The target is a winged helix-turn-helix domain-containing protein from Baekduia, possibly just one domain of it, and the binder is a 64-residue minibinder with three helices.

Target sequence: MKDLLNSHRRDTRMGEHEDVWSGPGSMLDPDFLSALGHPARLQALVLFEQRPASARELAALVDLSPSATLYHVRKLRDAGLIEQVDSRQRRAFVERVWRTSTTGWADVERMLTDVAARTP

Starting binder: MSERELGYFALVVGFVLEMKARGIKMSDKEINRRLNEIREEAEKKDPEELLREGLRYYKEVKEQ

Predicted structure:
Amino acid sequence: MKDLLNSHRRDTRMGEHEDVWSGPGSMLDPDFLSALGHPARLQALVLFEQRPASARELAALVDLSPSATLYHVRKLRDAGLIEQVDSRQRRAFVERVWRTSTTGWADVERMLTDVAARTP
Amino acid sequence: MSERELGYFALVVGFVLEMKARGIKMSDKEINRRLNEIREEAEKKDPEELLREGLRYYKEVKEQ
Repeated sequence: MKDLLNSHRRDTRMGEHEDVWSGPGSMLDPDFLSALGHPARLQALVLFEQRPASARELAALVDLSPSATLYHVRKLRDAGLIEQVDSRQRRAFVERVWRTSTTGWADVERMLTDVAARTP
Repeated sequence: MSERELGYFALVVGFVLEMKARGIKMSDKEINRRLNEIREEAEKKDPEELLREGLRYYKEVKEQ
């Protein structure tokens, strides 16, 4: 295998292509970028920012099936954009309550601020 | 992320930040109505224009 690591110090590396922001590692995380690329998940983020809510409450508000809603909640959780803040005991299961993550939201803002600074 | 997606994203984040900055509380129904309007605008606009306008809005809200 060739040794490719020693040829990576190109001075122009900082002048990267006009791609989606390539800043801190969390914003380049495939889960983070994927979570931001779906309208339903963006709607979920807005609602979770307004108040803590369960996946069931989200499903009722955005008119999605329970399974589709749970999938979107998991994608947001795995990307660090929402976090569990409470739980409720139901008959057969524990219902989790979610809100937007302060850390995740800060990463979103940092990404947009960096993009805005690069785009005239 | 495409220019359309990023522009739409910038509009949505700007909307959230504006609500927080102004202390605006909206019902779930009102939030959904506003988000549908943003989505419809995002679908109609040229992607480059949408991105430019979305980023401009985001910057204006951050500078308030």

The site is mostly helical. It includes a hydrophobic surface formed by the target's Leu36, Leu42, Val46, Trp105, Val108, Leu112 and Val115, and a mixed patch around Gln43, Leu47, Gln50, Arg51, Leu61 and Val62. Nothing here was tested at the bench: all structures and binding effects are model predictions. Each mutant is built on, and compared with, the best design so far, called the current lead.

## Mutant 1: positions 17 and 20

In the binder's first helix, we swap leucine 17 to phenylalanine and lysine 20 to arginine. Leu17 rests against the target's Glu109, and Lys20 forms a salt bridge with Glu49. Predicted binding is about the same, so the starting design stays. Both new side chains preserve those interactions and also reach the target's Trp105, apparently to little benefit.

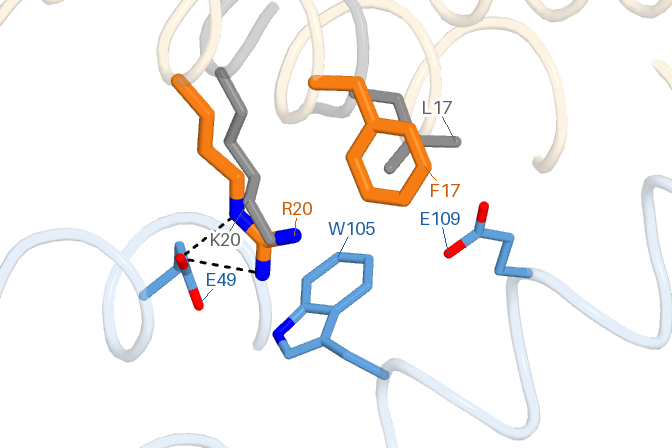
Leucine 17 to phenylalanine and lysine 20 to arginine near the target's Glu49, Trp105 and Glu109, with old side chains gray, new ones orange and target residues blue. In every panel, a dashed line is a polar contact in that particular model; the text counts only contacts that most of the models share.

## Mutant 2: position 19

Also in helix 1, methionine 19 to lysine changes a residue lying against the target's Gln50. This mutant is predicted to bind better and becomes the current lead. Lys19 hydrogen-bonds to Gln50, as does the backbone of binder Met26, while binder Val13 picks up the target's Trp105. A hydrogen-bond donor probably suits the glutamine amide better than methionine does.

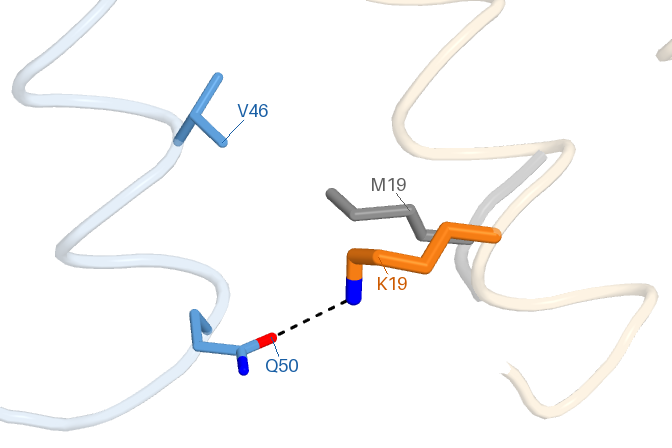
Methionine 19 to lysine, with the target's Val46 and Gln50.

## Mutant 3: positions 17 and 36

Leucine 17 to tyrosine is paired with asparagine 36 to aspartate. In the current lead, Leu17 contacts the target's Glu109, and Asn36, in helix 2, hydrogen-bonds to Gln43. The pair underperforms in silico and is dropped. Tyr17 only grazes the target's Trp105 and Glu109, and Asp36 has no stable partner. The added hydroxyl or the new charge may be poorly accommodated, but we cannot separate the two.

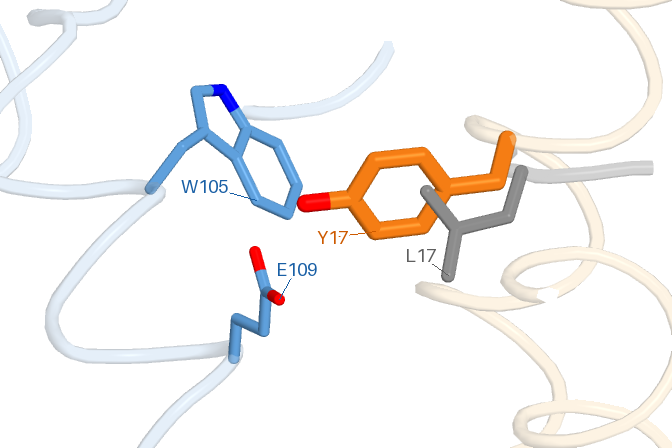
Leucine 17 to tyrosine, with the target's Trp105 and Glu109.

## Mutant 4: positions 16 and 36

Next come valine 16 to isoleucine and asparagine 36 to serine. Val16, in helix 1, touches the target's Val46 and Trp105, while Asn36 bonds to Gln43. The mutant performs comparably in silico, and neither swap is kept. Ile16 extends to the target's Leu45 and Glu49, whereas Ser36 loses the hydrogen bond. Either both effects are small or they cancel.

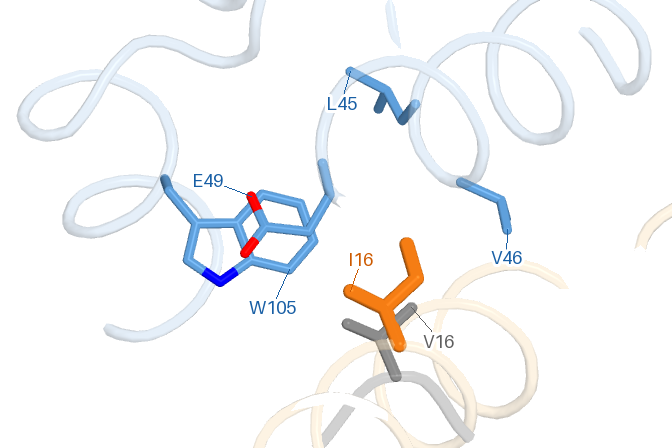
Valine 16 to isoleucine, with the target's Leu45, Val46, Glu49 and Trp105.

## Mutant 5: positions 13 and 28

Here the swaps are valine 13 to tyrosine and aspartate 28 to isoleucine. Val13, in helix 1, nestles against the target's Trp105, Val108 and Leu112. Asp28, in helix 2, forms a salt bridge with Arg51 and touches Leu61. The result is predicted to bind far worse and is discarded.

Tyr13 adds the target's Glu109, and Ile28 meets Leu47, Gln50 and Leu61 but loses Arg51. The hydrogen bonds from binder Met26 and Asn36 also disappear. A bulky ring may be wedging the surfaces apart, although the swap at 28 could contribute.

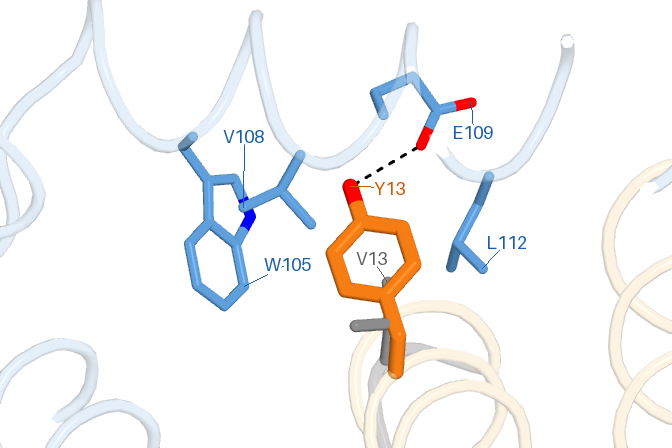
Valine 13 to tyrosine, with the target's Trp105, Val108, Glu109 and Leu112.

## Mutant 6: positions 28 and 32

Aspartate 28 to valine and asparagine 32 to tyrosine both fall in helix 2. Asp28 pairs with the target's Arg51, and Asn32 hydrogen-bonds to Gln43 and the Leu61 backbone. Predicted binding hardly changes, and the current lead stands. Val28 lies against the target's Gln50, Arg51 and Leu61, and Tyr32 against Leu47 and Val62. Nonpolar contact, plus a new bond from binder Tyr8 to Gln43, plausibly offsets the lost polar interactions.

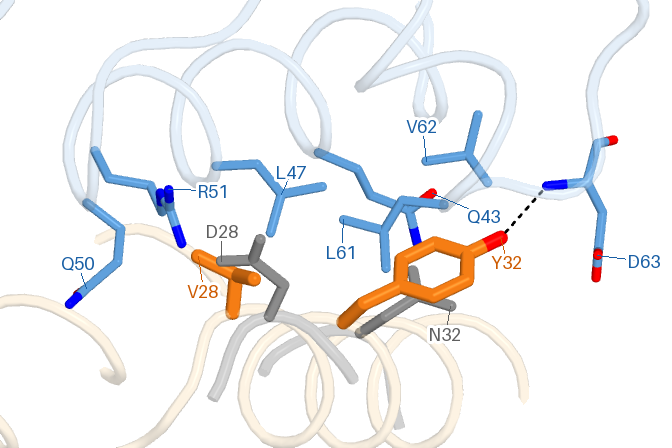
Aspartate 28 to valine and asparagine 32 to tyrosine, with target residues including Gln43, Leu47, Arg51, Leu61 and Val62.

## Mutant 7: position 28

Aspartate 28 to leucine, on its own, replaces the residue that pairs with the target's Arg51 and touches Leu61. It comes out level in silico and is not adopted. Leu28 fits against the target's Leu47, Gln50, Arg51 and Leu61, suggesting that packing can substitute for the salt bridge. Losing that bridge is therefore unlikely to explain mutant 5 by itself.

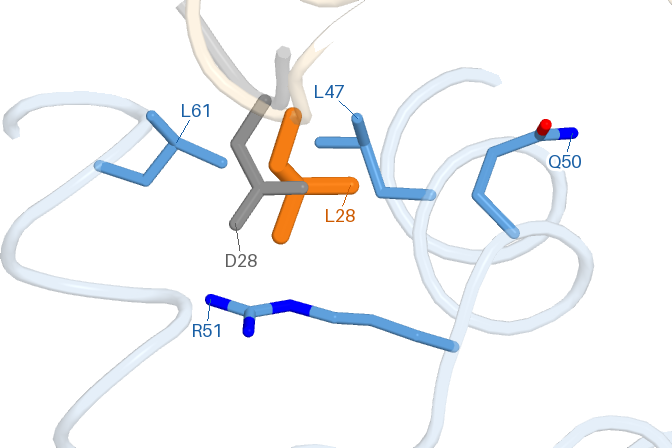
Aspartate 28 to leucine, with the target's Leu47, Gln50, Arg51 and Leu61.

## Mutant 8: position 13

Valine 13 to methionine lengthens the side chain facing the target's Trp105, Val108 and Leu112. The mutant is predicted to bind about as well, so valine stays. Met13 keeps the same partners, though binder Leu17 and Lys62 lose hold of the target's Glu109. A flexible chain can presumably adapt to this space in a way that a rigid ring might not.

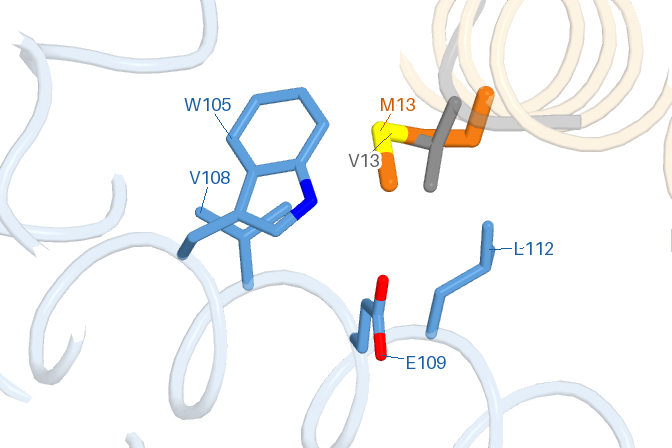
Valine 13 to methionine, with the target's Trp105, Val108, Glu109 and Leu112.

## Mutant 9: position 32

With asparagine 32 to isoleucine, we replace the amide that hydrogen-bonds to the target's Gln43 and Leu61 backbone. This mutant outperforms the current lead in silico and takes its place. Ile32 settles against the target's Gln43, Leu47 and Val62. Covering that leucine and valine is probably worth more than the old hydrogen bonds. Tyrosine reached both without a gain, but it is bulkier and came with another swap.

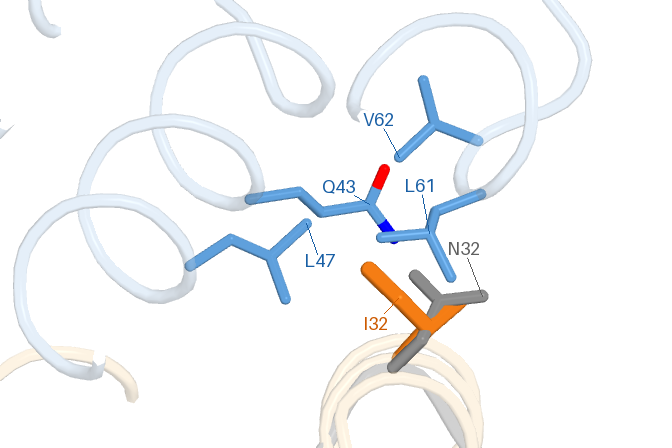
Asparagine 32 to isoleucine, with the target's Gln43, Leu47, Leu61 and Val62.

## Mutant 10: position 28

The next swap is aspartate 28 to glycine. By now, Asp28 touches the target's Leu47 and Leu61, hydrogen-bonds to Gln50 and pairs with Arg51. The mutant is predicted to bind worse, so aspartate remains. Gly28 scarcely reaches the two leucines, and binder Lys19 and Met26 lose their bonds to Gln50. Unlike leucine or valine, glycine offers no packing in return, and it may also loosen the helix.

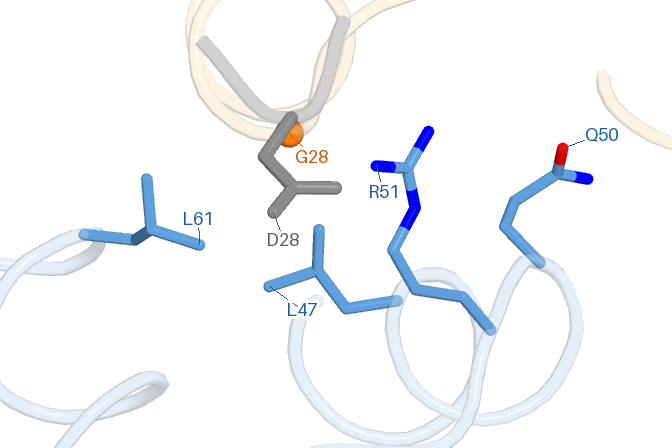
Aspartate 28 to glycine, with the target's Leu47, Gln50, Arg51 and Leu61.

## Mutant 11: position 16

Valine 16 to alanine trims the residue facing the target's Val46 and Trp105. In silico it makes little difference, and it is not carried forward. Ala16 still reaches both partners. Taken with the isoleucine in mutant 4, this suggests some latitude in size here.

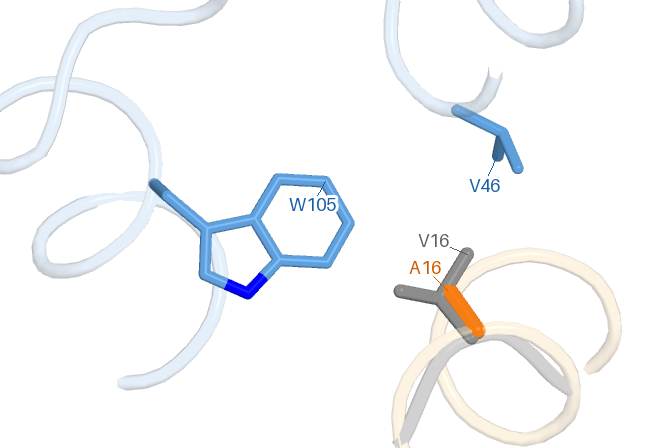
Valine 16 to alanine near the target's Val46 and Trp105, with the old binder overlaid on the new pose.

## Mutant 12: positions 2 and 3

At the binder's N-terminus, serine 2 to threonine and glutamate 3 to alanine alter residues with no consistent target contact. Predicted binding is essentially unchanged, and both are left behind. Neither replacement engages the target, which probably explains the indifference.

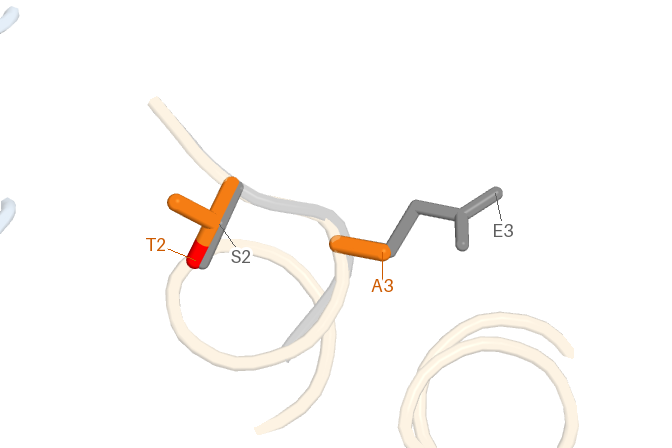
Serine 2 to threonine and glutamate 3 to alanine, with no target residue near enough to show.

## Mutant 13: positions 15 and 27

This mutant combines phenylalanine 15 to valine with serine 27 to histidine. Phe15, in helix 1, has no lasting target contact, and Ser27, in the following loop, just brushes the target's Gln50. Against the current lead it underperforms in silico and is set aside. The swapped positions' own contacts are unchanged and do not explain this. Elsewhere, binder Ile31 loses the target's Leu47 and binder Lys62 its salt bridge to Glu109, perhaps because the helices shift.

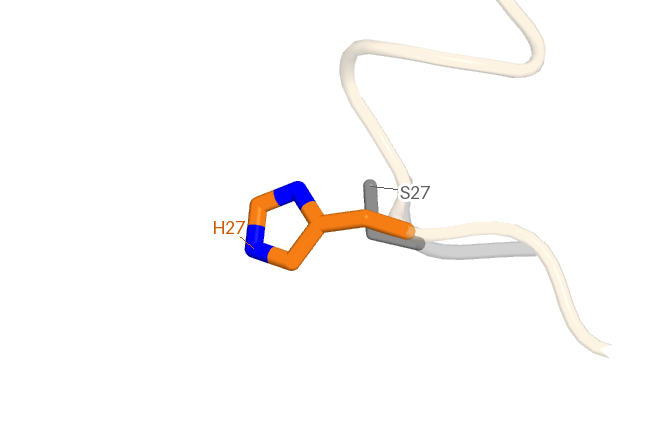
Serine 27 to histidine, with no target residue near enough to show.

## Mutant 14: position 57

Tyrosine 57 to arginine changes a helix 3 residue that does not reliably touch the target. The two designs are predicted to bind similarly, so the current lead holds. Arg57 finds no partner either, and its charge seems to matter little here.

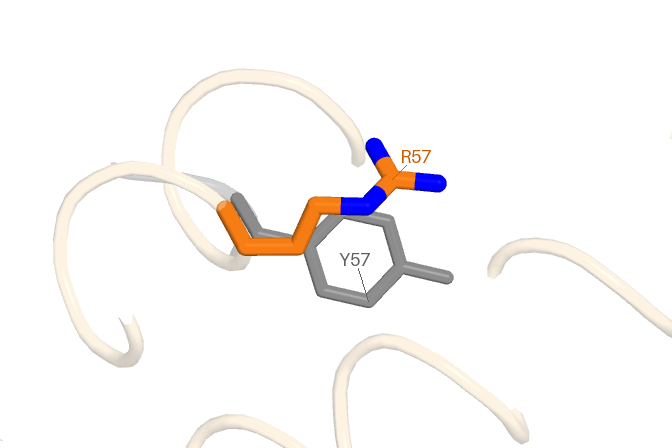
Tyrosine 57 to arginine, with no target residue near enough to show.

## Mutant 15: positions 2 and 9

Serine 2 to threonine returns, now with phenylalanine 9 to leucine. Ser2 is clear of the interface, while Phe9, in helix 1, sits among the target's Leu36, Leu42, Val108, Met111 and Leu112. The combination is predicted to bind better, and both swaps enter the current lead.

Leu9 keeps all those partners except Met111, while binder Val12 gains the target's Leu42 and binder Val13 loses Val108. The smaller side chain may let the helix seat more comfortably. Thr2 remains out of contact and gave no gain in mutant 12, which points toward Leu9, though that swap is never tested alone.

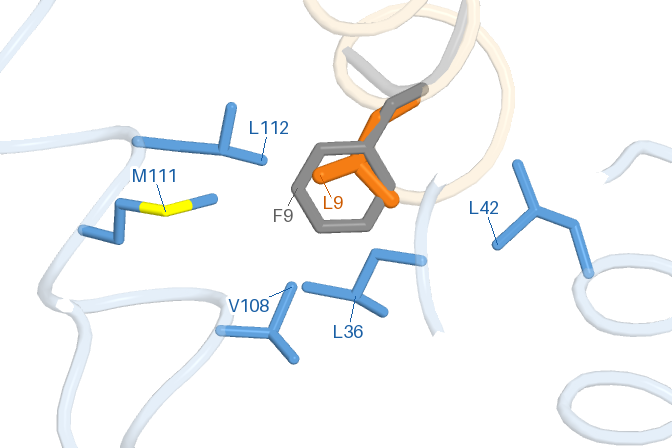
Phenylalanine 9 to leucine, with the target's Leu36, Leu42, Val108, Met111 and Leu112.

## Mutant 16: position 8

Tyrosine 8 to histidine changes a helix 1 ring lying against the target's Pro39 and Leu42. The mutant matches the current lead in silico, and tyrosine is retained. His8 keeps both contacts, so either ring appears adequate.

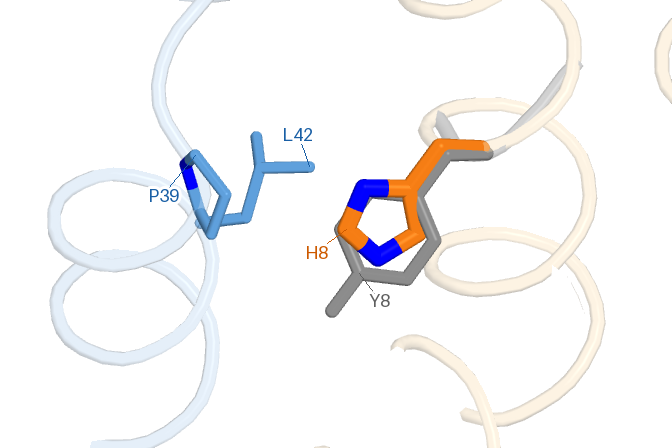
Tyrosine 8 to histidine, with the target's Pro39 and Leu42.

## The resulting design

The best design overall is mutant 15, carrying serine 2 to threonine, phenylalanine 9 to leucine, methionine 19 to lysine and asparagine 32 to isoleucine. It is predicted to bind far better than the start, with a confidently modelled interface.

Final binder: MTERELGYLALVVGFVLEKKARGIKMSDKEIIRRLNEIREEAEKKDPEELLREGLRYYKEVKEQ

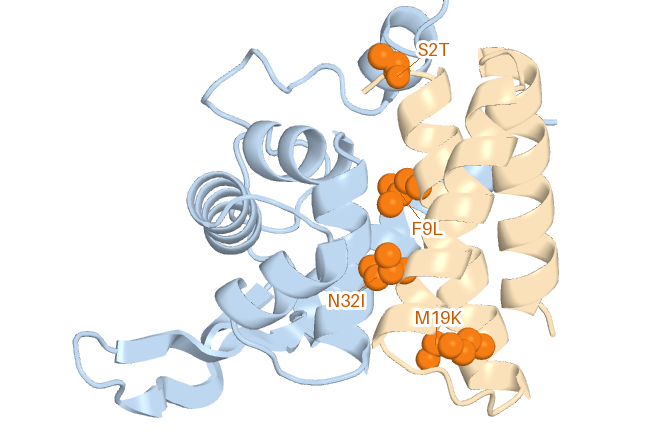
The final complex, with the target pale blue, the binder pale orange and side chains that differ from the start as orange spheres.

## What the target wants

The predictions favor moderate-sized aliphatic residues on the target's hydrophobic surface: binder Leu9, Val13 and Val16 in helix 1, and Ile32 against the target's Leu47 and Val62. Binder position 8 accepts tyrosine or histidine, and position 28 needs a side chain, either aspartate for the target's Gln50 and Arg51 or a hydrophobe that fills the space. Lysine is favored over methionine at binder position 19, although its bond to Gln50 is not evident in the final model.

Binder Lys20 and Lys62 supply positive charges for the target's Glu49 and Glu109. Binder Leu35, Leu55 and Tyr58 also carry the interface, but were never varied.

The predictions argue against glycine at binder position 28. They also caution against tyrosine at 13 or 17, aspartate at 36, isoleucine at 28, valine at 15 and histidine at 27, though each of these was seen only alongside another swap.